The surface of the Streptococcus regulatory protein ylbF covered by the binder was largely helical, a stretch of leucine, isoleucine, valine and alanine side chains bordered by acidic and polar ones. Against it lay a 67-residue minibinder with two helices and a trailing loop.

Target sequence: MLIIDDQLLELDDTIEELVTAITQTEQAKTYQVAKIAFDTDESLQEMIADFTLKKTAYEQVADYAAYLPEVKDKKKVLYKLKRQLDLHPKVIAFRQAEVALQELLASVTTALAQAVSPKVFVDTGLPLAPHKAPHKKNGSTIRESDEHDQ

Starting binder sequence: MTRMKVFKIFFKKLKKLMDLLKRFFIRFIVDDDDGDDDEEKEIFIFIFMRLTKKLAKLLVKPPKRDF

Predicted complex (target, then binder):
Amino acid sequence: MLIIDDQLLELDDTIEELVTAITQTEQAKTYQVAKIAFDTDESLQEMIADFTLKKTAYEQVADYAAYLPEVKDKKKVLYKLKRQLDLHPKVIAFRQAEVALQELLASVTTALAQAVSPKVFVDTGLPLAPHKAPHKKNGSTIRESDEHDQ
Amino acid sequence: MTRMKVFKIFFKKLKKLMDLLKRFFIRFIVDDDDGDDDEEKEIFIFIFMRLTKKLAKLLVKPPKRDF
């Protein structure tokens, strides 16, 4: 039933209009600004690369941390560096902007799912309002997507 | 003022899409011959996947995020 008709074309056009409107919101603009600041800070990217290298090296010997003081010291260095990254202003700003945009997108997908009949639900890659626990009443015709009564 | 305009446009487009979804899917609910429940689900999944794919493009994450 994916026949192109005027209703499907109007629906697709309206989806594009909504996406464009979302890109103009404060949440989307703040996200893009914060992402650019995060991606273009050379000192920050060097700290992230250093953390990644040290984390990978530590993970190869992590099981010995309780027995070997030098492994325990590596763990302490890794945690200190993680704290420096977590407290970095551009990291904080980017994470906050990401949460704000994710919340907006989740609100949009929730509103659209609720506009459709309760018999039709979709699982999205974005957070949604909690679903009801599944019920196994029968094996057919129940419209909840992957699990009946969810 | 520009914030107000953006907010009004966003809400208008969201409401328009909500109304179109309601009209599109109500025809499957009132179809007395059960116009293929699987087709209704396939169409909704296709539309929602298209929407979520477009929305996901807004969240382009940097490659180093495991800290």

All structures and binding changes were computed, not measured, and reflect how a predictive model rated each mutant's interface. Each mutant was made from the template, the best design up to that point. Below, numbered positions belong to the binder, and residues written as a letter and number, such as L18, belong to the target.

The first mutant changed V to A at position 6, which had touched Q24 and T25, and L to V at position 59, which had lain against Y31, L101, Q102 and L105. With both in place, the target was predicted to be engaged better, and this became the template. The alanine kept Q24 and the valine kept Y31 and L101, but fewer contacts did not explain the gain.

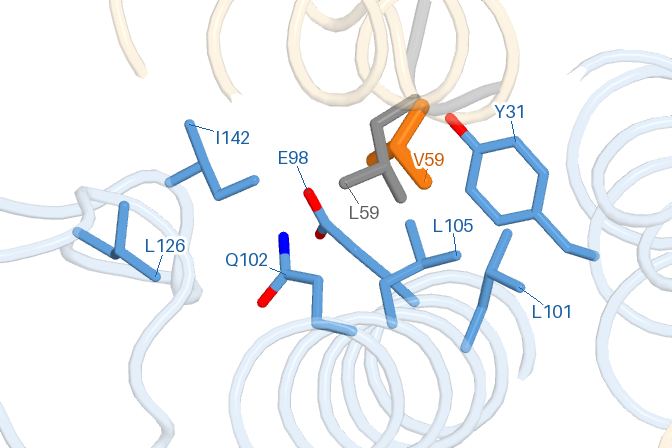
L to V at position 59 near Y31, L101, Q102 and L105, with the old side chain gray, the new one orange and target residues blue. The close-ups each come from a single predicted structure, whose polar contacts are dashed; only those that persist from model to model count as bonds in the text.

The next mutant changed F to M at position 10, R to T at 50 and K to Y at 54. The phenylalanine, in the first helix, had sat among L18, I22, T25, L104 and V108, while the two basic residues, in the second, had formed salt bridges with D12 and E16 respectively. In silico, these substitutions lowered affinity, and they were dropped. Methionine missed L18 and V108, and both salt bridges disappeared, although tyrosine hydrogen-bonded to D12. Either loss could have contributed.

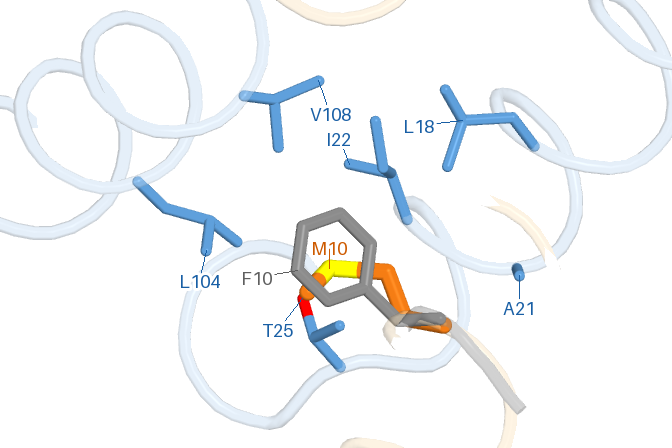
F to M at position 10, among L18, I22, L104 and V108.

Another mutant changed F to E at position 10, in that hydrophobic pocket, K to S at 16, which had touched T14 and paired with E17, and K to Y at 64, a loop position without a stable partner. Judged against the template, its predicted hold was far looser, and it was discarded. The model could not place it reliably, so its contacts were unknown, though burying a carboxylate in the pocket would plausibly be costly.

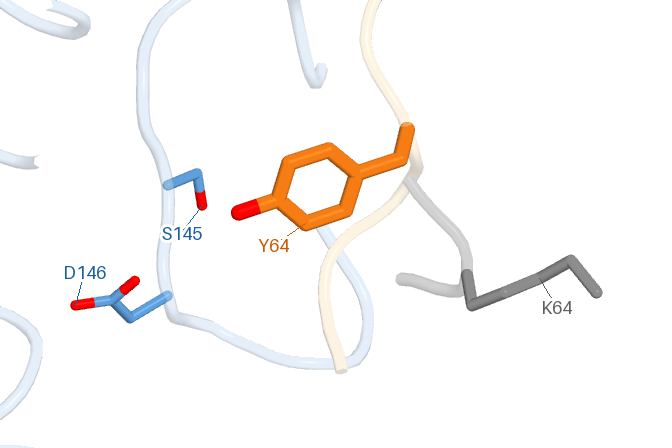
K to Y at position 64 near S145 and D146, with the mutant laid onto the template's pose.

F to L at position 10 was combined with K to R at 22, beside A115, and F to N at 67, whose terminal ring had nestled among F38, I48, F51, L85, V91 and R95. The takeaway was that predicted binding deteriorated, so the template stood. Arginine kept A115, but leucine lost L18 and V108 and asparagine found no lasting partner. Removing either ring may have left hydrophobic surface poorly covered.

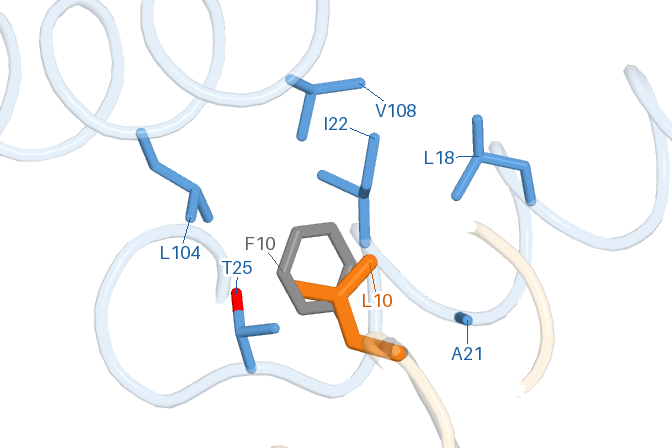
F to L at position 10, among L18, A21, I22 and V108.

Then came M to Q at position 18, which had touched A115, K to Y at 54, which had contacted I15, E16 and V19, and L to K at 58, which had rested on I22 and T23. With these in place, modelled engagement was better, and all three were carried forward. Glutamine hydrogen-bonded to the A111 backbone and tyrosine to D12, while the new lysine paired with E16 and hydrogen-bonded to T20. Position 58 thus took over the salt bridge given up at 54, which may have helped accommodate the tyrosine.

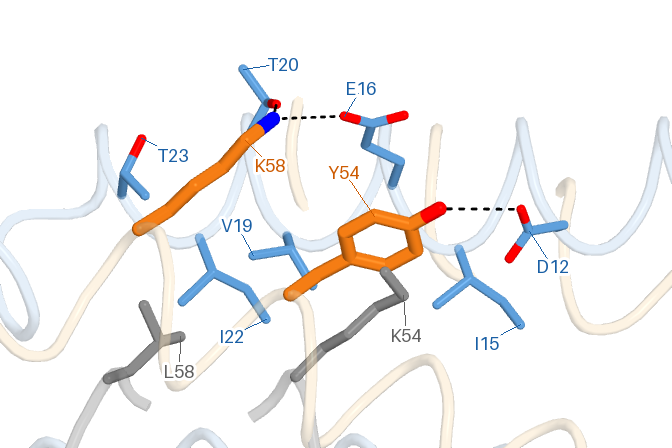
K to Y at position 54 and L to K at 58, near D12, E16, V19 and T20.

F to L at position 10 recurred, now with L to Q at 14, which had contacted L18, V108 and A111, and F to I at 24, which had lain on Q7. Computed affinity fell, and the template was retained. Leucine again missed L18 and V108, glutamine kept only A111, and isoleucine merely grazed I3 and Q7. New contacts with L2 and E10 apparently could not offset the thinner hydrophobic packing.

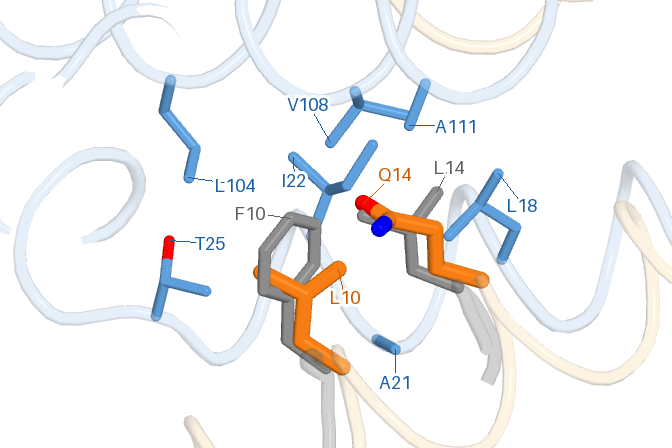
F to L at position 10 and L to Q at 14, near L18, V108 and A111.

In the second helix, F to M at position 46 and I to W at 47 replaced residues that had touched L2 and L8, and L11 and I15, respectively. The predicted hold was neither appreciably firmer nor looser, and neither substitution was kept. Methionine made no consistent contact and tryptophan touched only L11. The binder shifted, however, bringing position 48 against L112 and A113, which may have compensated.

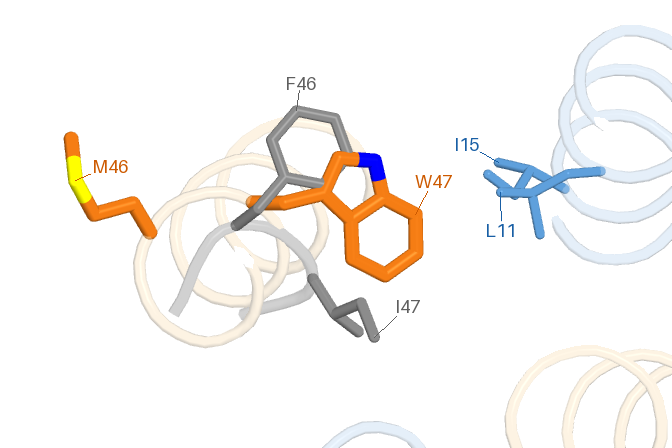
I to W at position 47 and F to M at 46, with L11 and I15 drawn and the template laid onto the new pose.

The following mutant changed A to R at position 6, beside Q24, L to R at 21, which had contacted L11, L112 and A115, and V to I at 59, whose backbone had hydrogen-bonded to Q32. Here predicted binding deteriorated sharply, and the mutant was set aside. No dependable arrangement of the complex emerged. A charge in the nonpolar surroundings of position 21 was a plausible cause, but was not tested alone.

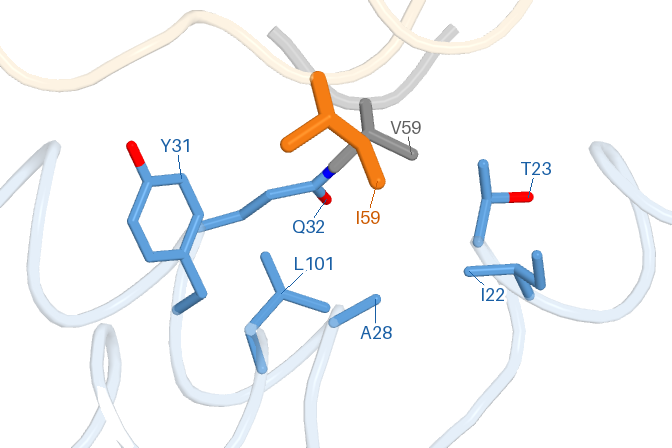
V to I at position 59, near I22, Y31, Q32 and L101.

F to E at position 24 removed the ring on Q7, and L to V at 55 shortened a side chain against V19 and L105. With this pair in place, the target was engaged better in the model, giving a new template. Valine retained both partners, glutamate only brushed Q7 and L8, and the proline at position 63 gained F38. The contacts offered no clear reason for the improvement.

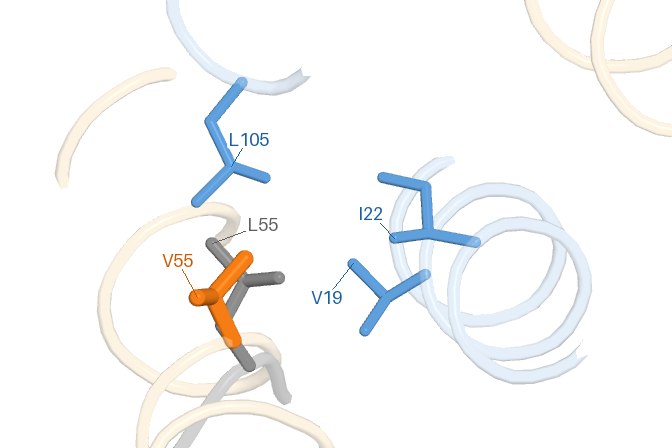
L to V at position 55, near V19, I22 and L105.

K to A at position 13 replaced a lysine that had lain along E17 and L18 and formed a salt bridge with E17, while K to G at 61 replaced one skimming Y31 and K35. In silico, affinity declined, and both were dropped. Alanine reached only L18, and glycine had no persistent partner. Lost coverage of E17 or a more flexible loop could have been responsible.

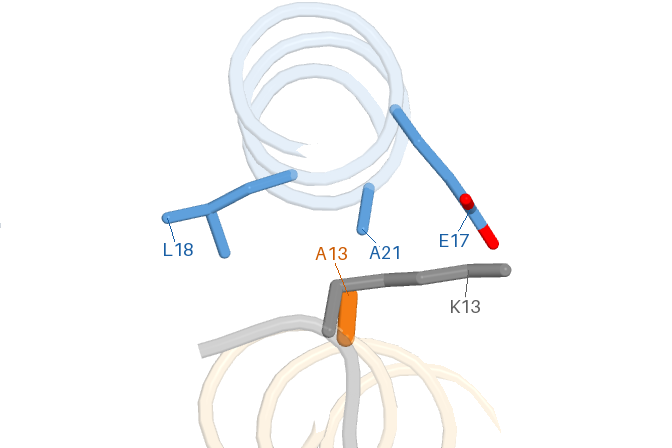
K to A at position 13, near E17, L18 and A21.

L to V at position 17, which had sat among L11, T14, I15 and L112, accompanied K to L at 58, which had engaged E16, V19 and T20. Against the template, the modelled hold was much looser, so neither was adopted. Valine exchanged L11 for L18, and leucine touched only T23. Losing the E16 salt bridge and T20 hydrogen bond probably mattered, although the shorter valine, less favorable in a helix, may also have contributed.

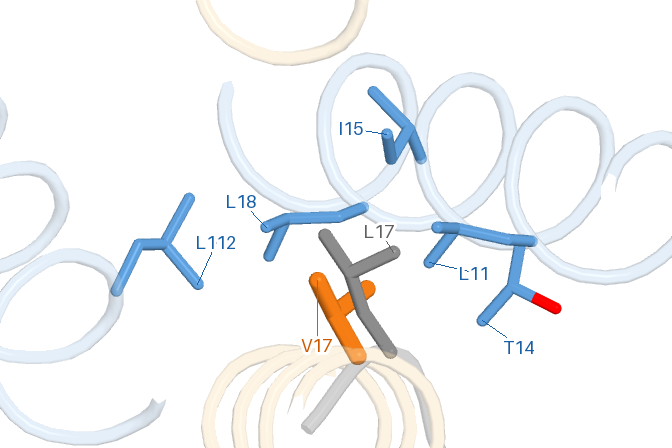
L to V at position 17, among L11, T14, I15, L18 and L112.

The next mutant changed F to R at position 28, which had touched L2, I to V at 47, against L11 and I15, and V to Y at 60, a loop residue scarcely reaching Y31 and L101. The upshot was improved predicted binding, and it became the template. Tyrosine lay against Y31, L101 and L105 and hydrogen-bonded to Q102, valine kept its partners, and arginine made only glancing contacts. The tyrosine, whose ring and hydroxyl suit such a mixed surface, offered a possible explanation, but its effect was not isolated.

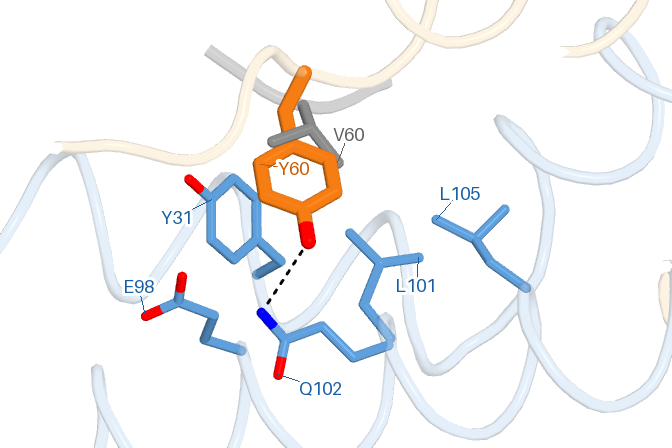
V to Y at position 60, near Y31, L101, Q102 and L105.

K to L at position 13, the residue along E17 and L18, was paired with E to S at 39, which had no regular target contact. With these in place, the target was predicted to be engaged less well, and the template stayed. Serine remained unengaged, while the binder shifted and leucine settled among L11, T14, I15 and L112. Its preference for nonpolar neighbors may have displaced the first helix, as position 10 lost I22.

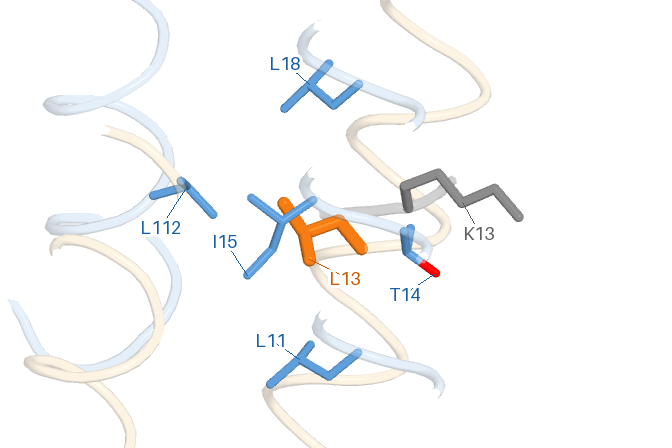
K to L at position 13 near L11, T14, I15 and L112, with the template laid onto the new pose.

K to Y at position 13 then came with R to H at 65, a loop arginine that had paired with E98 but lain near the like-charged R95. Computed affinity was essentially unaltered, and the substitutions were not kept. Tyrosine still covered E17 and L18, suggesting that this packing could suffice without the salt bridge. Histidine lost both the attraction and the repulsion, which may have cancelled out.

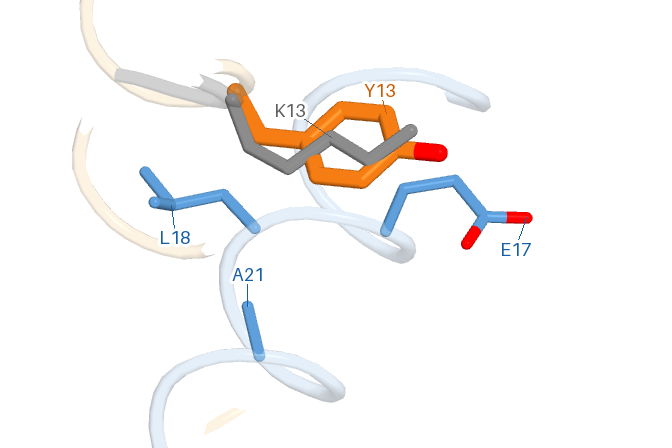
K to Y at position 13, near E17, L18 and A21.

A further mutant changed A to E at position 6, beside Q24, F to L at 10, in the pocket, and K to F at 16, which had contacted T14 and E17. Relative to the template, its predicted hold was looser, and it was discarded. Glutamate gained a salt bridge with K29, but position 16 lost its bridge with E17 and leucine once more missed L18 and V108. The losses seemingly outweighed the gain.

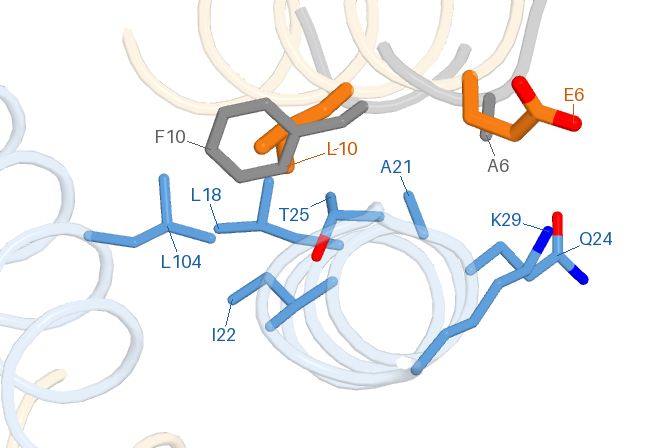
F to L at position 10 and A to E at 6, near L18, I22, Q24 and K29.

E to D at position 24, which had only brushed Q7, was combined with V to S at 47, which had rested against L11 and I15. The takeaway was that predicted binding deteriorated greatly, and the template was kept. Neither new side chain held a lasting contact with the target, and the leucine at position 17 also lost L11. The small, polar serine may have left L11 and I15 poorly covered, although its effect was not separated from that of the aspartate.

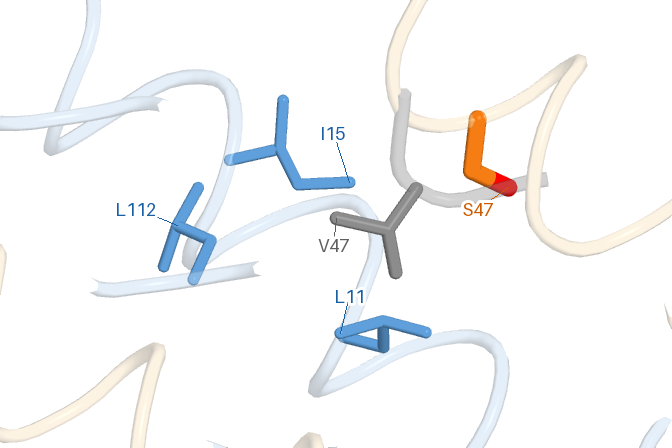
V to S at position 47, near L11, I15 and L112.

The best design overall was therefore the twelfth mutant, which had a confidently modelled interface and was predicted to bind far better than the start. It carried V to A at position 6, M to Q at 18, F to E at 24, F to R at 28, I to V at 47, K to Y at 54, L to V at 55 and 59, L to K at 58, and V to Y at 60.

Final binder sequence: MTRMKAFKIFFKKLKKLQDLLKREFIRRIVDDDDGDDDEEKEIFIFVFMRLTKYVAKKVYKPPKRDF

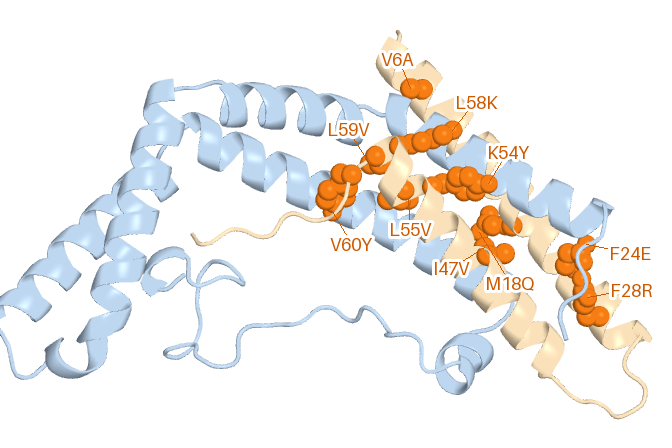
The final complex, with the target pale blue, the binder pale orange and side chains differing from the start as orange spheres.

Because substitutions always came in groups, preferences at single positions remained inferences. The predictions favored a nonpolar face on the first helix, with phenylalanine at position 10 reaching L18 and V108 and leucines at 14, 17, 20 and 21. Valines sufficed at 47, 55 and 59 in the second helix, and the loop was anchored by tyrosine at 60 and phenylalanine at 67. Along the polar border, the favored design placed arginine at 50 and tyrosine at 54 against D12, lysine at 58 against E16 and T20, lysine at 16 against E17, and glutamine at 18 against the A111 backbone. Position 13 appeared to need a side chain spanning E17 and L18, as lysine and tyrosine did. The predictions disfavored mutants that replaced the ring at 10, stripped the polar contacts at 58, or put polar or charged side chains at 14, 21, 47 or 67.